# Tuning a nanobody against a bacterial polyketide cyclase

The starting design is a nanobody modelled against loops and a neighbouring helical surface of its target, a bacterial polyketide cyclase.

Target sequence: MATLRREIPVAAGAASVWQKLRDFGAVHTKVAPGFLTDLKMDKGDRILTFFNGMVARERLVTSDDETCRLVYSVVEGQASHYNAAVQVFPEGDGSRMVWTIDLLPNELAPAIGGMMDEAVKVMRKVLAE

Starting nanobody: DVQLVESGGGLVQPGGSLRLSCAASGFTSSIKIMGWFRQAPGKEREFIGAINIDLDVRFYAVSEWGRFTISRDNSKNTLYLQMNSLRPEDTAVYYCAAHKRRILKFNNDFDYWGQGTLVTVSS

Co-folded model of the target and the binder:
């Protein structure tokens, strides 16, 4: 079993960051524009298109305003299991975003971790605006 | 138009490293994505990875995350491929490619191609 975790400092307050993350249908405009190029909602899932042509279907598992925690799963595709959690914590004048992905098979971890690191470059900039 | 010239290929022992360069010239301000491909003898051209220049984000073929790293020197319009832990099966002609749009629809969706540089990994 592979678990990937990133702690991302963001130069914006936790409430501001959470308001962008909690808008499930707007991740391609409010969180990672350009990295994600399109989004369509289908029966509560978000179907995302990435700049490299990849498509992913993400299902909302939970969204908790009290803890600023979003959990989604990636369904359909190469992974047999893929659960992701993003949680925002206040930190100094800004915030810290913790992004955890549990996935199978283990062999996908280098690719998914690499994609997380690249997405973080865009997310840090956009979430701080 | 855009011209791409690869360099840095050669003979290297298994386990060794090489750094390939791709110099871009001409109307380079039009380039939004640059990437690397390779073609081994008797095989089809294979995508390695690419960089989106405006976003400064990279992506690789799923199997290529780890040993190879793409980087860029914006001041010289030069793309690099750092190859580590080389194996005999990495022997191929390596091609640089460039694309004018911010989105690739498929891996071979590139507008400009270099002539290639040969990498041979052998004892």
């Amino acid at each position: 079993m592979a678990t990937l975790r990133r702690e991302i400092p963001v130069a914006a307050g936790a409430a501001s960051v959470w308001q962008k993350l909690r808008d499930f249908g707007a991740v391609h405009t409010k969180v990672a524009p350009g990295f994600l190029t399109d989004l369509k909602m289908d029966k509560g899932d978000r179907i995302l298109t990435f700049f490299n042509g990849m498509v992913a279907r993400e299902r909302l598992v939970t969204s908790d305003d009290e803890t600023c925690r979003l959990v989604y799963s990636v369904v359909e595709g190469q992974a047999s299991h893929y659960n992701a959690a993003v949680q925002v914590f206040p930190e100094g004048d800004g915030s810290r975003m913790v992004w955890t992905i549990d996935l199978l098979p283990n062999e996908l971890a280098p690719a998914i971790g690499g994609m997380m690191d690249e997405a973080v470059k865009v997310m840090r900039k956009v979430l701080a605006e | 138009d855009v011209q791409l010239v690869e360099s840095g290929g050669g003979l290297v022992q298994p386990g060794g490293s090489l750094r390939l360069s791709c110099a871009a010239s001409g109307f380079t301000s039009s380039i939004k994505i640059m990437g690397w491909f390779r073609q081994a003898p008797g095989k089809e051209r294979e995508f390695i990875g690419a960089i989106n220049i405006d976003l400064d984000v990279r992506f690789y073929a799923v199997s290529e995350w780890g040993r190879f790293t793409i980087s860029r020197d914006n001041s010289k319009n030069t793309l690099y491929l750092q190859m580590n832990s080389l194996r005999p099966e990495d022997t191929a002609v390596y091609y640089c490619a460039a694309h004018k749009r911010r989105i690739l629809k498929f891996n071979n969706d590139f507008d400009y191609w270099g002539q290639g540089t040969l990498v041979t990994v052998s004892s």

All structures and binding effects here come from computed models of the complex, not from measurements. Residues are numbered sequentially along each chain, not by an antibody scheme.

The binder's second binding loop, CDR2, lies against target Gly34, Phe35, Phe51 and Asn52, and forms hydrogen bonds to target Glu118 and Lys121. CDR3 meets target Thr37 and Phe51, while the binder's framework residue Trp65 rests on the target helix from Pro110 to Met115. Each mutant is compared with the incumbent, the best design so far.

## 1. Leucine 104 to valine

Binder Leu104, in CDR3, shares a backbone-to-backbone hydrogen bond with target Phe51. If the binder is given valine here, it is predicted to bind the target worse.

Val104 only grazes target Phe51, Asn52 and Gly53, and the hydrogen bond is gone. The shorter side chain may lack the reach to settle against this loop. Leucine stays.

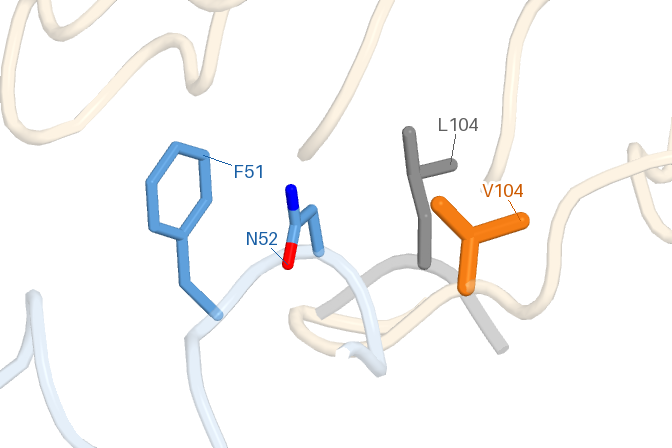
Leucine 104 to valine, with the old side chain in gray, the new one in orange, and target Phe51 and Asn52 in blue. Each close-up shows one of several predicted models, with close polar atoms joined by dashes; only those that persist from model to model count as bonds in the text.

## 2. Aspartate 56 to glutamate

Binder Asp56, in CDR2, makes a backbone hydrogen bond to target Lys121. Introducing glutamate is predicted to leave binding about the same.

Glu56 keeps both the bond and the negative charge. A backbone contact probably depends little on side-chain length. The incumbent retains aspartate.

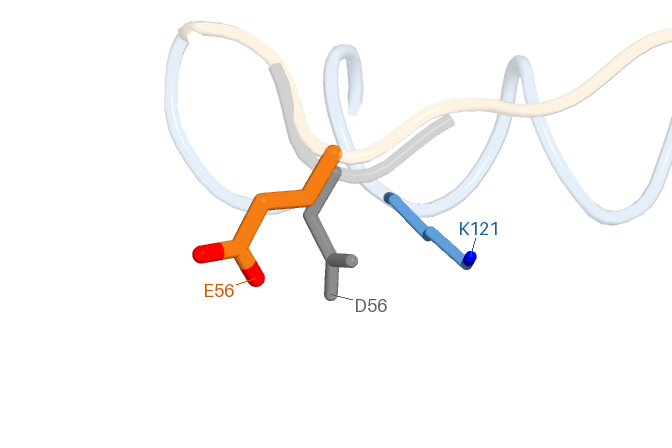
Aspartate 56 to glutamate, beside target Lys121.

## 3. Phenylalanine 106 to arginine

Binder Phe106, in CDR3, has no consistent contact with the target. Swapped into the incumbent, arginine greatly boosts predicted binding, and this mutant takes over.

Arg106 itself only brushes target Asn52 and Gly53, but the interface shifts around it. Binder Ile33, Phe47 and Phe59 gain packing against target Phe51, Asn52 and Phe35, respectively. Meanwhile, target Glu118 loses its contact with binder Val57 and its salt bridge with binder Arg58. The benefit may therefore come from a better overall seating.

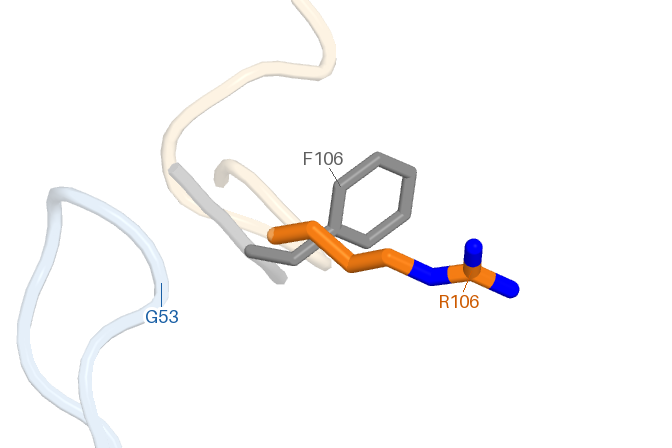
Phenylalanine 106 to arginine near target Gly53, with the old binder overlaid on the new pose.

## 4. Leucine 104 to alanine

In the new incumbent, Leu104 rests against target Asn52 as well as bonding to the backbone of target Phe51. With alanine here, the binder is predicted to bind worse.

Ala104 makes only faint contact with target Thr37 and Thr49, and binder Asn107 loses its backbone bond to target Asn52, although binder Val57 regains target Glu118. As with valine, a smaller side chain seems to support CDR3 less well. Leucine remains.

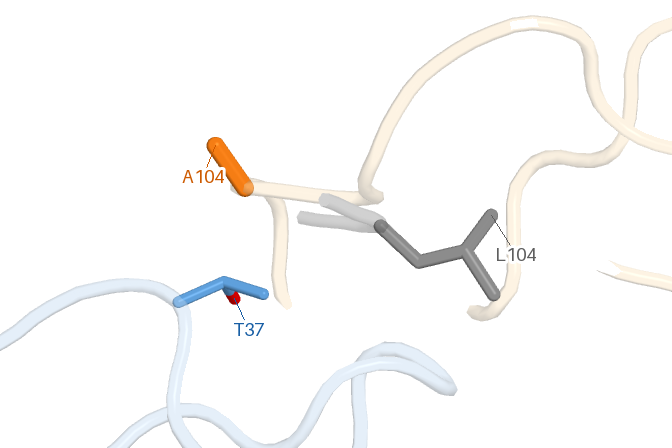
Leucine 104 to alanine near target Thr37, with the old binder overlaid on the new pose.

## 5. Alanine 50 to phenylalanine

Binder Ala50, in CDR2, lies just within reach of target Phe51 and Asn52. Introducing phenylalanine is expected to lower binding sharply.

The mutant has no reliable modelled placement, so its contacts cannot be read. A plausible explanation is that a space suited to a methyl group cannot hold an aromatic ring. Alanine is kept.

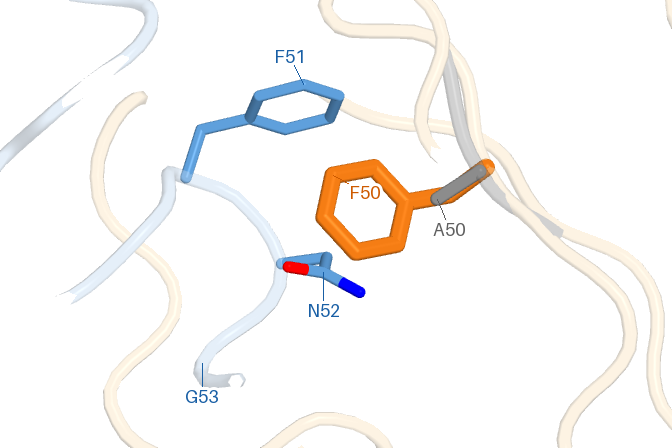
Alanine 50 to phenylalanine, superimposed on the earlier pose beside target Phe51, Asn52 and Gly53.

## 6. Asparagine 107 to serine

The backbone of binder Asn107, in CDR3, hydrogen-bonds to that of target Asn52. Placed in the incumbent, serine does not appreciably alter predicted binding.

Ser107 skims target Asn52, Gly53 and Met54 without making the bond, while binder Val57 picks up target Glu118. The bond appears dispensable, or its loss is offset. The incumbent stands.

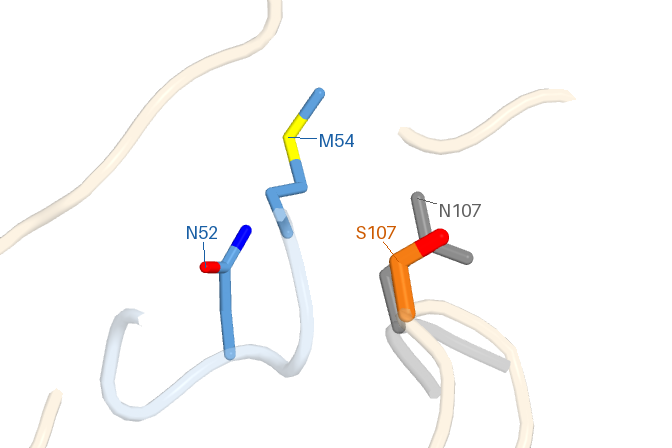
Asparagine 107 to serine, beside target Asn52 and Met54.

## 7. Asparagine 107 to tyrosine

The same binder asparagine, with its backbone bond to target Asn52, now gives way to an aromatic residue. Given tyrosine, the binder is expected to bind much as before.

Tyr107 preserves the bond and leans on target Met54, but binder Phe59 loses target Phe35. The position seems to accept small and large side chains alike, and the swap is not carried forward.

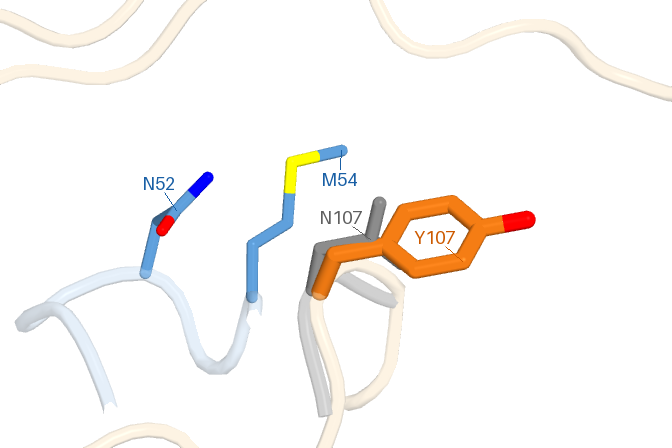
Asparagine 107 to tyrosine, beside target Asn52 and Met54.

## 8. Asparagine 52 to phenylalanine

The binder has its own Asn52, in CDR2, which sits against target Phe51. Introducing phenylalanine here is predicted to lower binding severely.

No trustworthy pose emerges. Aromatic rings can stack favorably, but they need room, and the compact asparagine may already fill the available space. Asparagine stays.

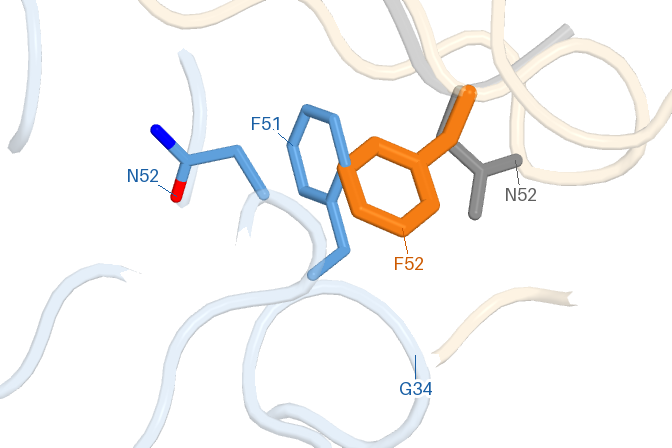
Binder asparagine 52 to phenylalanine, superimposed on the earlier pose beside target Gly34, Phe51 and Asn52.

## 9. Arginine 58 to asparagine

Binder Arg58, in CDR2, lies against target Glu118 and makes a backbone hydrogen bond to it, with the like charge of target Lys121 nearby. Swapped into the incumbent, asparagine impairs modelled binding.

Asn58 keeps the bond but not the packing. Binder Ile33, Phe47 and Phe59 lose the contacts gained in mutant 3, while binder Val57, Trp65 and Leu104 pick up others. The long arginine may help maintain the better seating, outweighing any repulsion. It is retained.

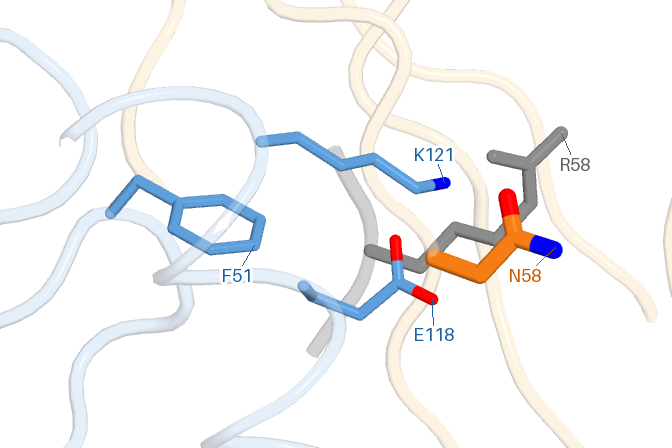
Arginine 58 to asparagine, with target Phe51, Glu118 and Lys121.

## 10. Leucine 104 to isoleucine

Binder Leu104 still touches target Asn52 and bonds to the backbone of target Phe51. If the binder is given isoleucine, it is predicted to bind about as well.

Ile104 loses the bond but stays packed against target Asn52, and binder Asn107 now bonds to that residue through its side chain. Set beside valine and alanine, this suggests that hydrophobic bulk at position 104 matters more than its hydrogen bond. The incumbent keeps leucine.

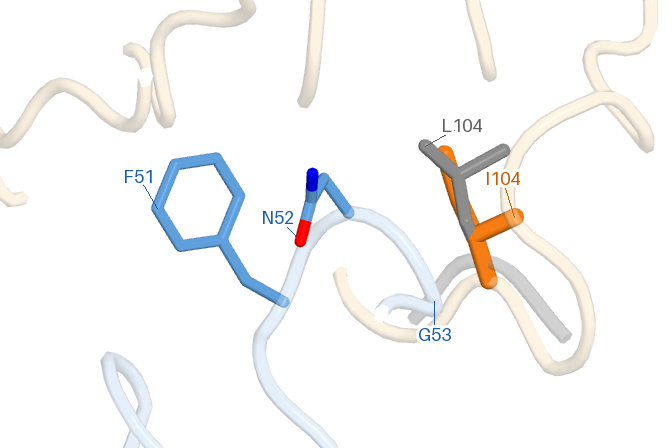
Leucine 104 to isoleucine, with target Phe51, Asn52 and Gly53.

## 11. Arginine 58 to serine

This swap puts a small hydroxyl-bearing residue where binder Arg58 lies along target Glu118, near target Lys121. Introducing serine is expected to lower binding.

Like asparagine, Ser58 holds only the backbone bond, and the same contacts of binder Ile33, Phe47 and Phe59 disappear. Both replacements are shorter and uncharged, so either length or charge could be what matters. Arginine stays.

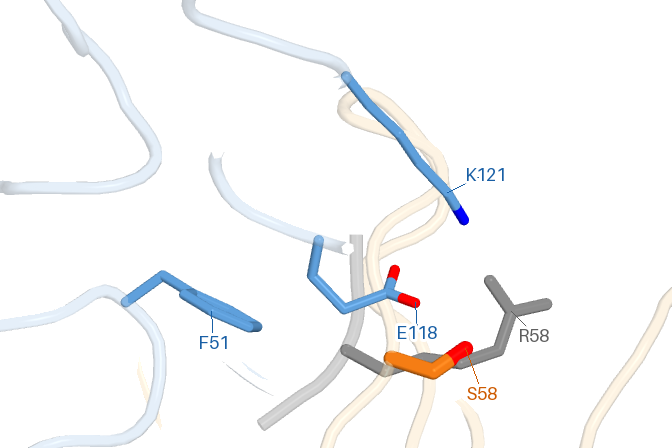
Arginine 58 to serine, with target Phe51, Glu118 and Lys121.

## 12. Asparagine 52 to tyrosine

Binder Asn52, resting on target Phe51, is exchanged for a ring with a polar tip. In the incumbent, tyrosine greatly impairs predicted binding.

As with phenylalanine, the complex cannot be modelled with confidence. The hydroxyl offers no rescue, which points to ring size as the likely shared problem. The swap is dropped.

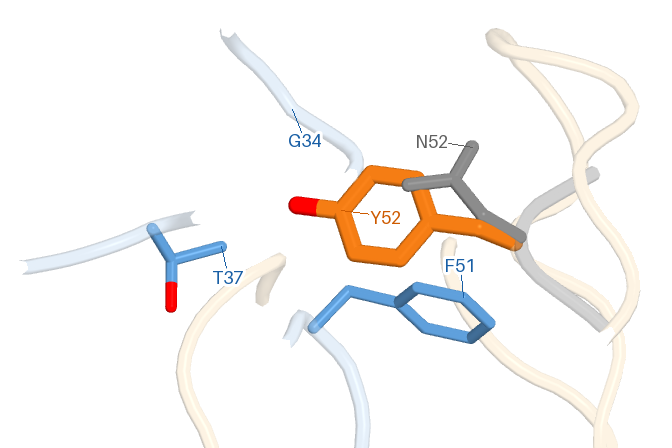
Binder asparagine 52 to tyrosine, superimposed on the earlier pose beside target Gly34, Thr37 and Phe51.

## 13. Phenylalanine 59 to tyrosine

Binder Phe59, in CDR2, sits among target Phe35, Phe50, Phe51, Asn52, Met54 and Met115. Given tyrosine here, the binder is expected to bind far worse.

The mutant yields no dependable pose, though it adds only a hydroxyl. In this largely hydrophobic pocket, that group may be crowded, or stripped of water without finding a hydrogen-bond partner. Phenylalanine remains.

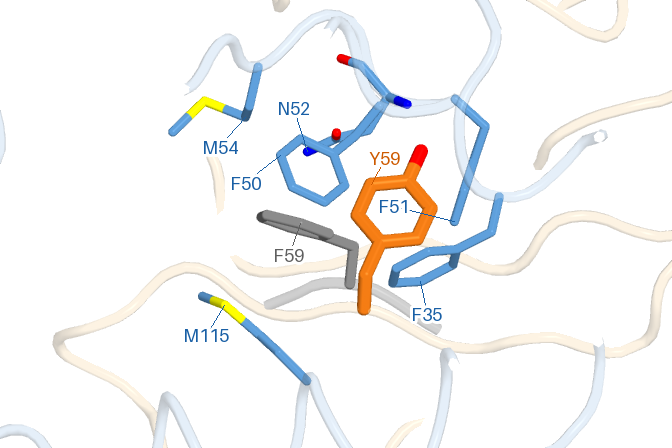
Phenylalanine 59 to tyrosine, superimposed on the earlier pose among target Phe35, Phe50, Phe51, Asn52, Met54 and Met115.

## 14. Asparagine 107 to proline

Binder Asn107 still pairs its backbone with that of target Asn52. Introducing proline is predicted to raise binding, and this mutant, which also carries Arg106, becomes the incumbent.

Pro107 gives up the bond and nestles against target Gly53 and Met54, while binder Phe59 loses target Phe35. Tyrosine also reaches Met54 without benefit, so proline's advantage may lie in its fit against Gly53 or in its ring restraining CDR3 in a suitable shape.

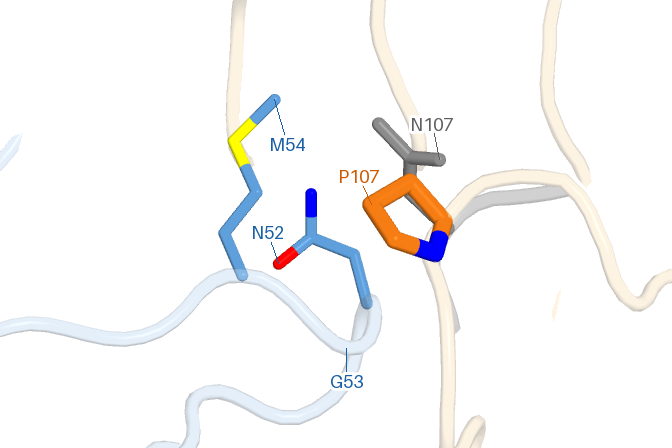
Asparagine 107 to proline, with target Asn52, Gly53 and Met54.

## 15. Isoleucine 33 to valine

Binder Ile33, in CDR1, presses against target Phe51. Swapped into the incumbent, valine weakens predicted binding.

Val33 still contacts Phe51, but binder Leu104 loses its backbone bond to that residue. Mutant 10 tolerates the same loss, so the contacts do not fully explain the result. Removing a methyl group may simply loosen the fit. Isoleucine is kept.

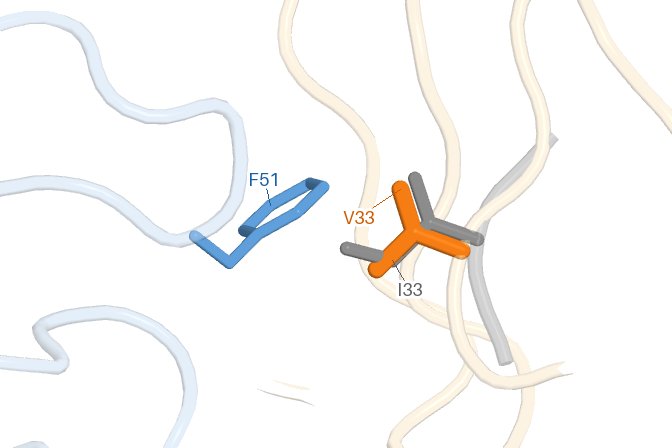
Isoleucine 33 to valine, beside target Phe51.

## 16. Isoleucine 103 to glycine

Binder Ile103, in CDR3, leans on target Thr37. If the binder is given glycine here, it is predicted to bind better, and the swap is carried forward.

Gly103 has only glancing contact with target Thr37 and Phe51, so contacts do not account for the gain. Glycine may let the loop adopt a less strained backbone shape, or remove bulk that fits awkwardly.

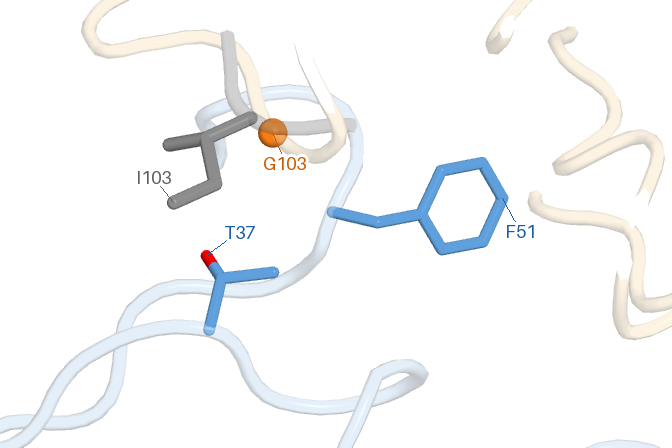
Isoleucine 103 to glycine, beside target Thr37 and Phe51.

## What this target wants from a binder

The best design combines phenylalanine 106 to arginine, asparagine 107 to proline and isoleucine 103 to glycine. Its interface is modelled confidently, and it is predicted to bind far better than the start.

Final nanobody: DVQLVESGGGLVQPGGSLRLSCAASGFTSSIKIMGWFRQAPGKEREFIGAINIDLDVRFYAVSEWGRFTISRDNSKNTLYLQMNSLRPEDTAVYYCAAHKRRGLKRPNDFDYWGQGTLVTVSS

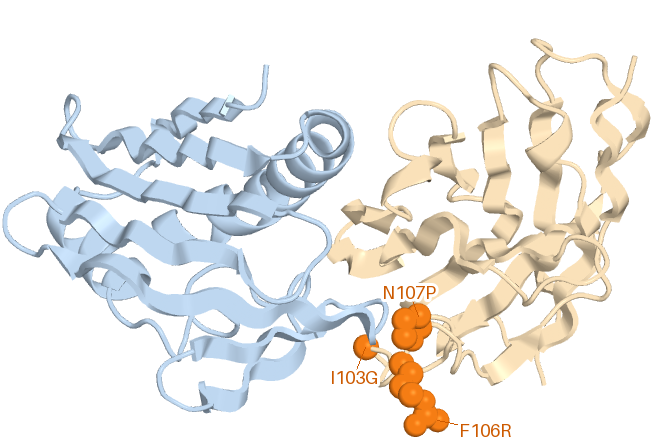
The final complex, with the target in pale blue, the binder in pale orange and the side chains that differ from the start as orange spheres.

The predictions favor a binder that closes around the target stretch from Phe50 to Met54. CDR2 carries much of the interface: binder Phe59 fills the hydrophobic pocket, binder Val57 spans target Phe35, Phe51 and the helix, and the backbones of binder Asp56 and Arg58 hold target Lys121 and Glu118. The binder's framework adds contacts through Phe47, Val62 and Trp65, though no swap tests them.

In this core, the models prefer an unsubstituted phenyl ring at binder position 59, compact residues at 50 and 52, isoleucine over valine at 33 and a long, positive arginine at 58. Either acidic residue serves at 56. In CDR3, they favor glycine at 103, leucine or isoleucine at 104, arginine at 106 and proline at 107, a combination that may work largely through loop shape and seating.

The swaps to avoid, on these predictions, are those that shorten binder residues 33, 58 or 104 and, above all, those that put an aromatic ring at 50 or 52 or a hydroxyl on the ring at 59.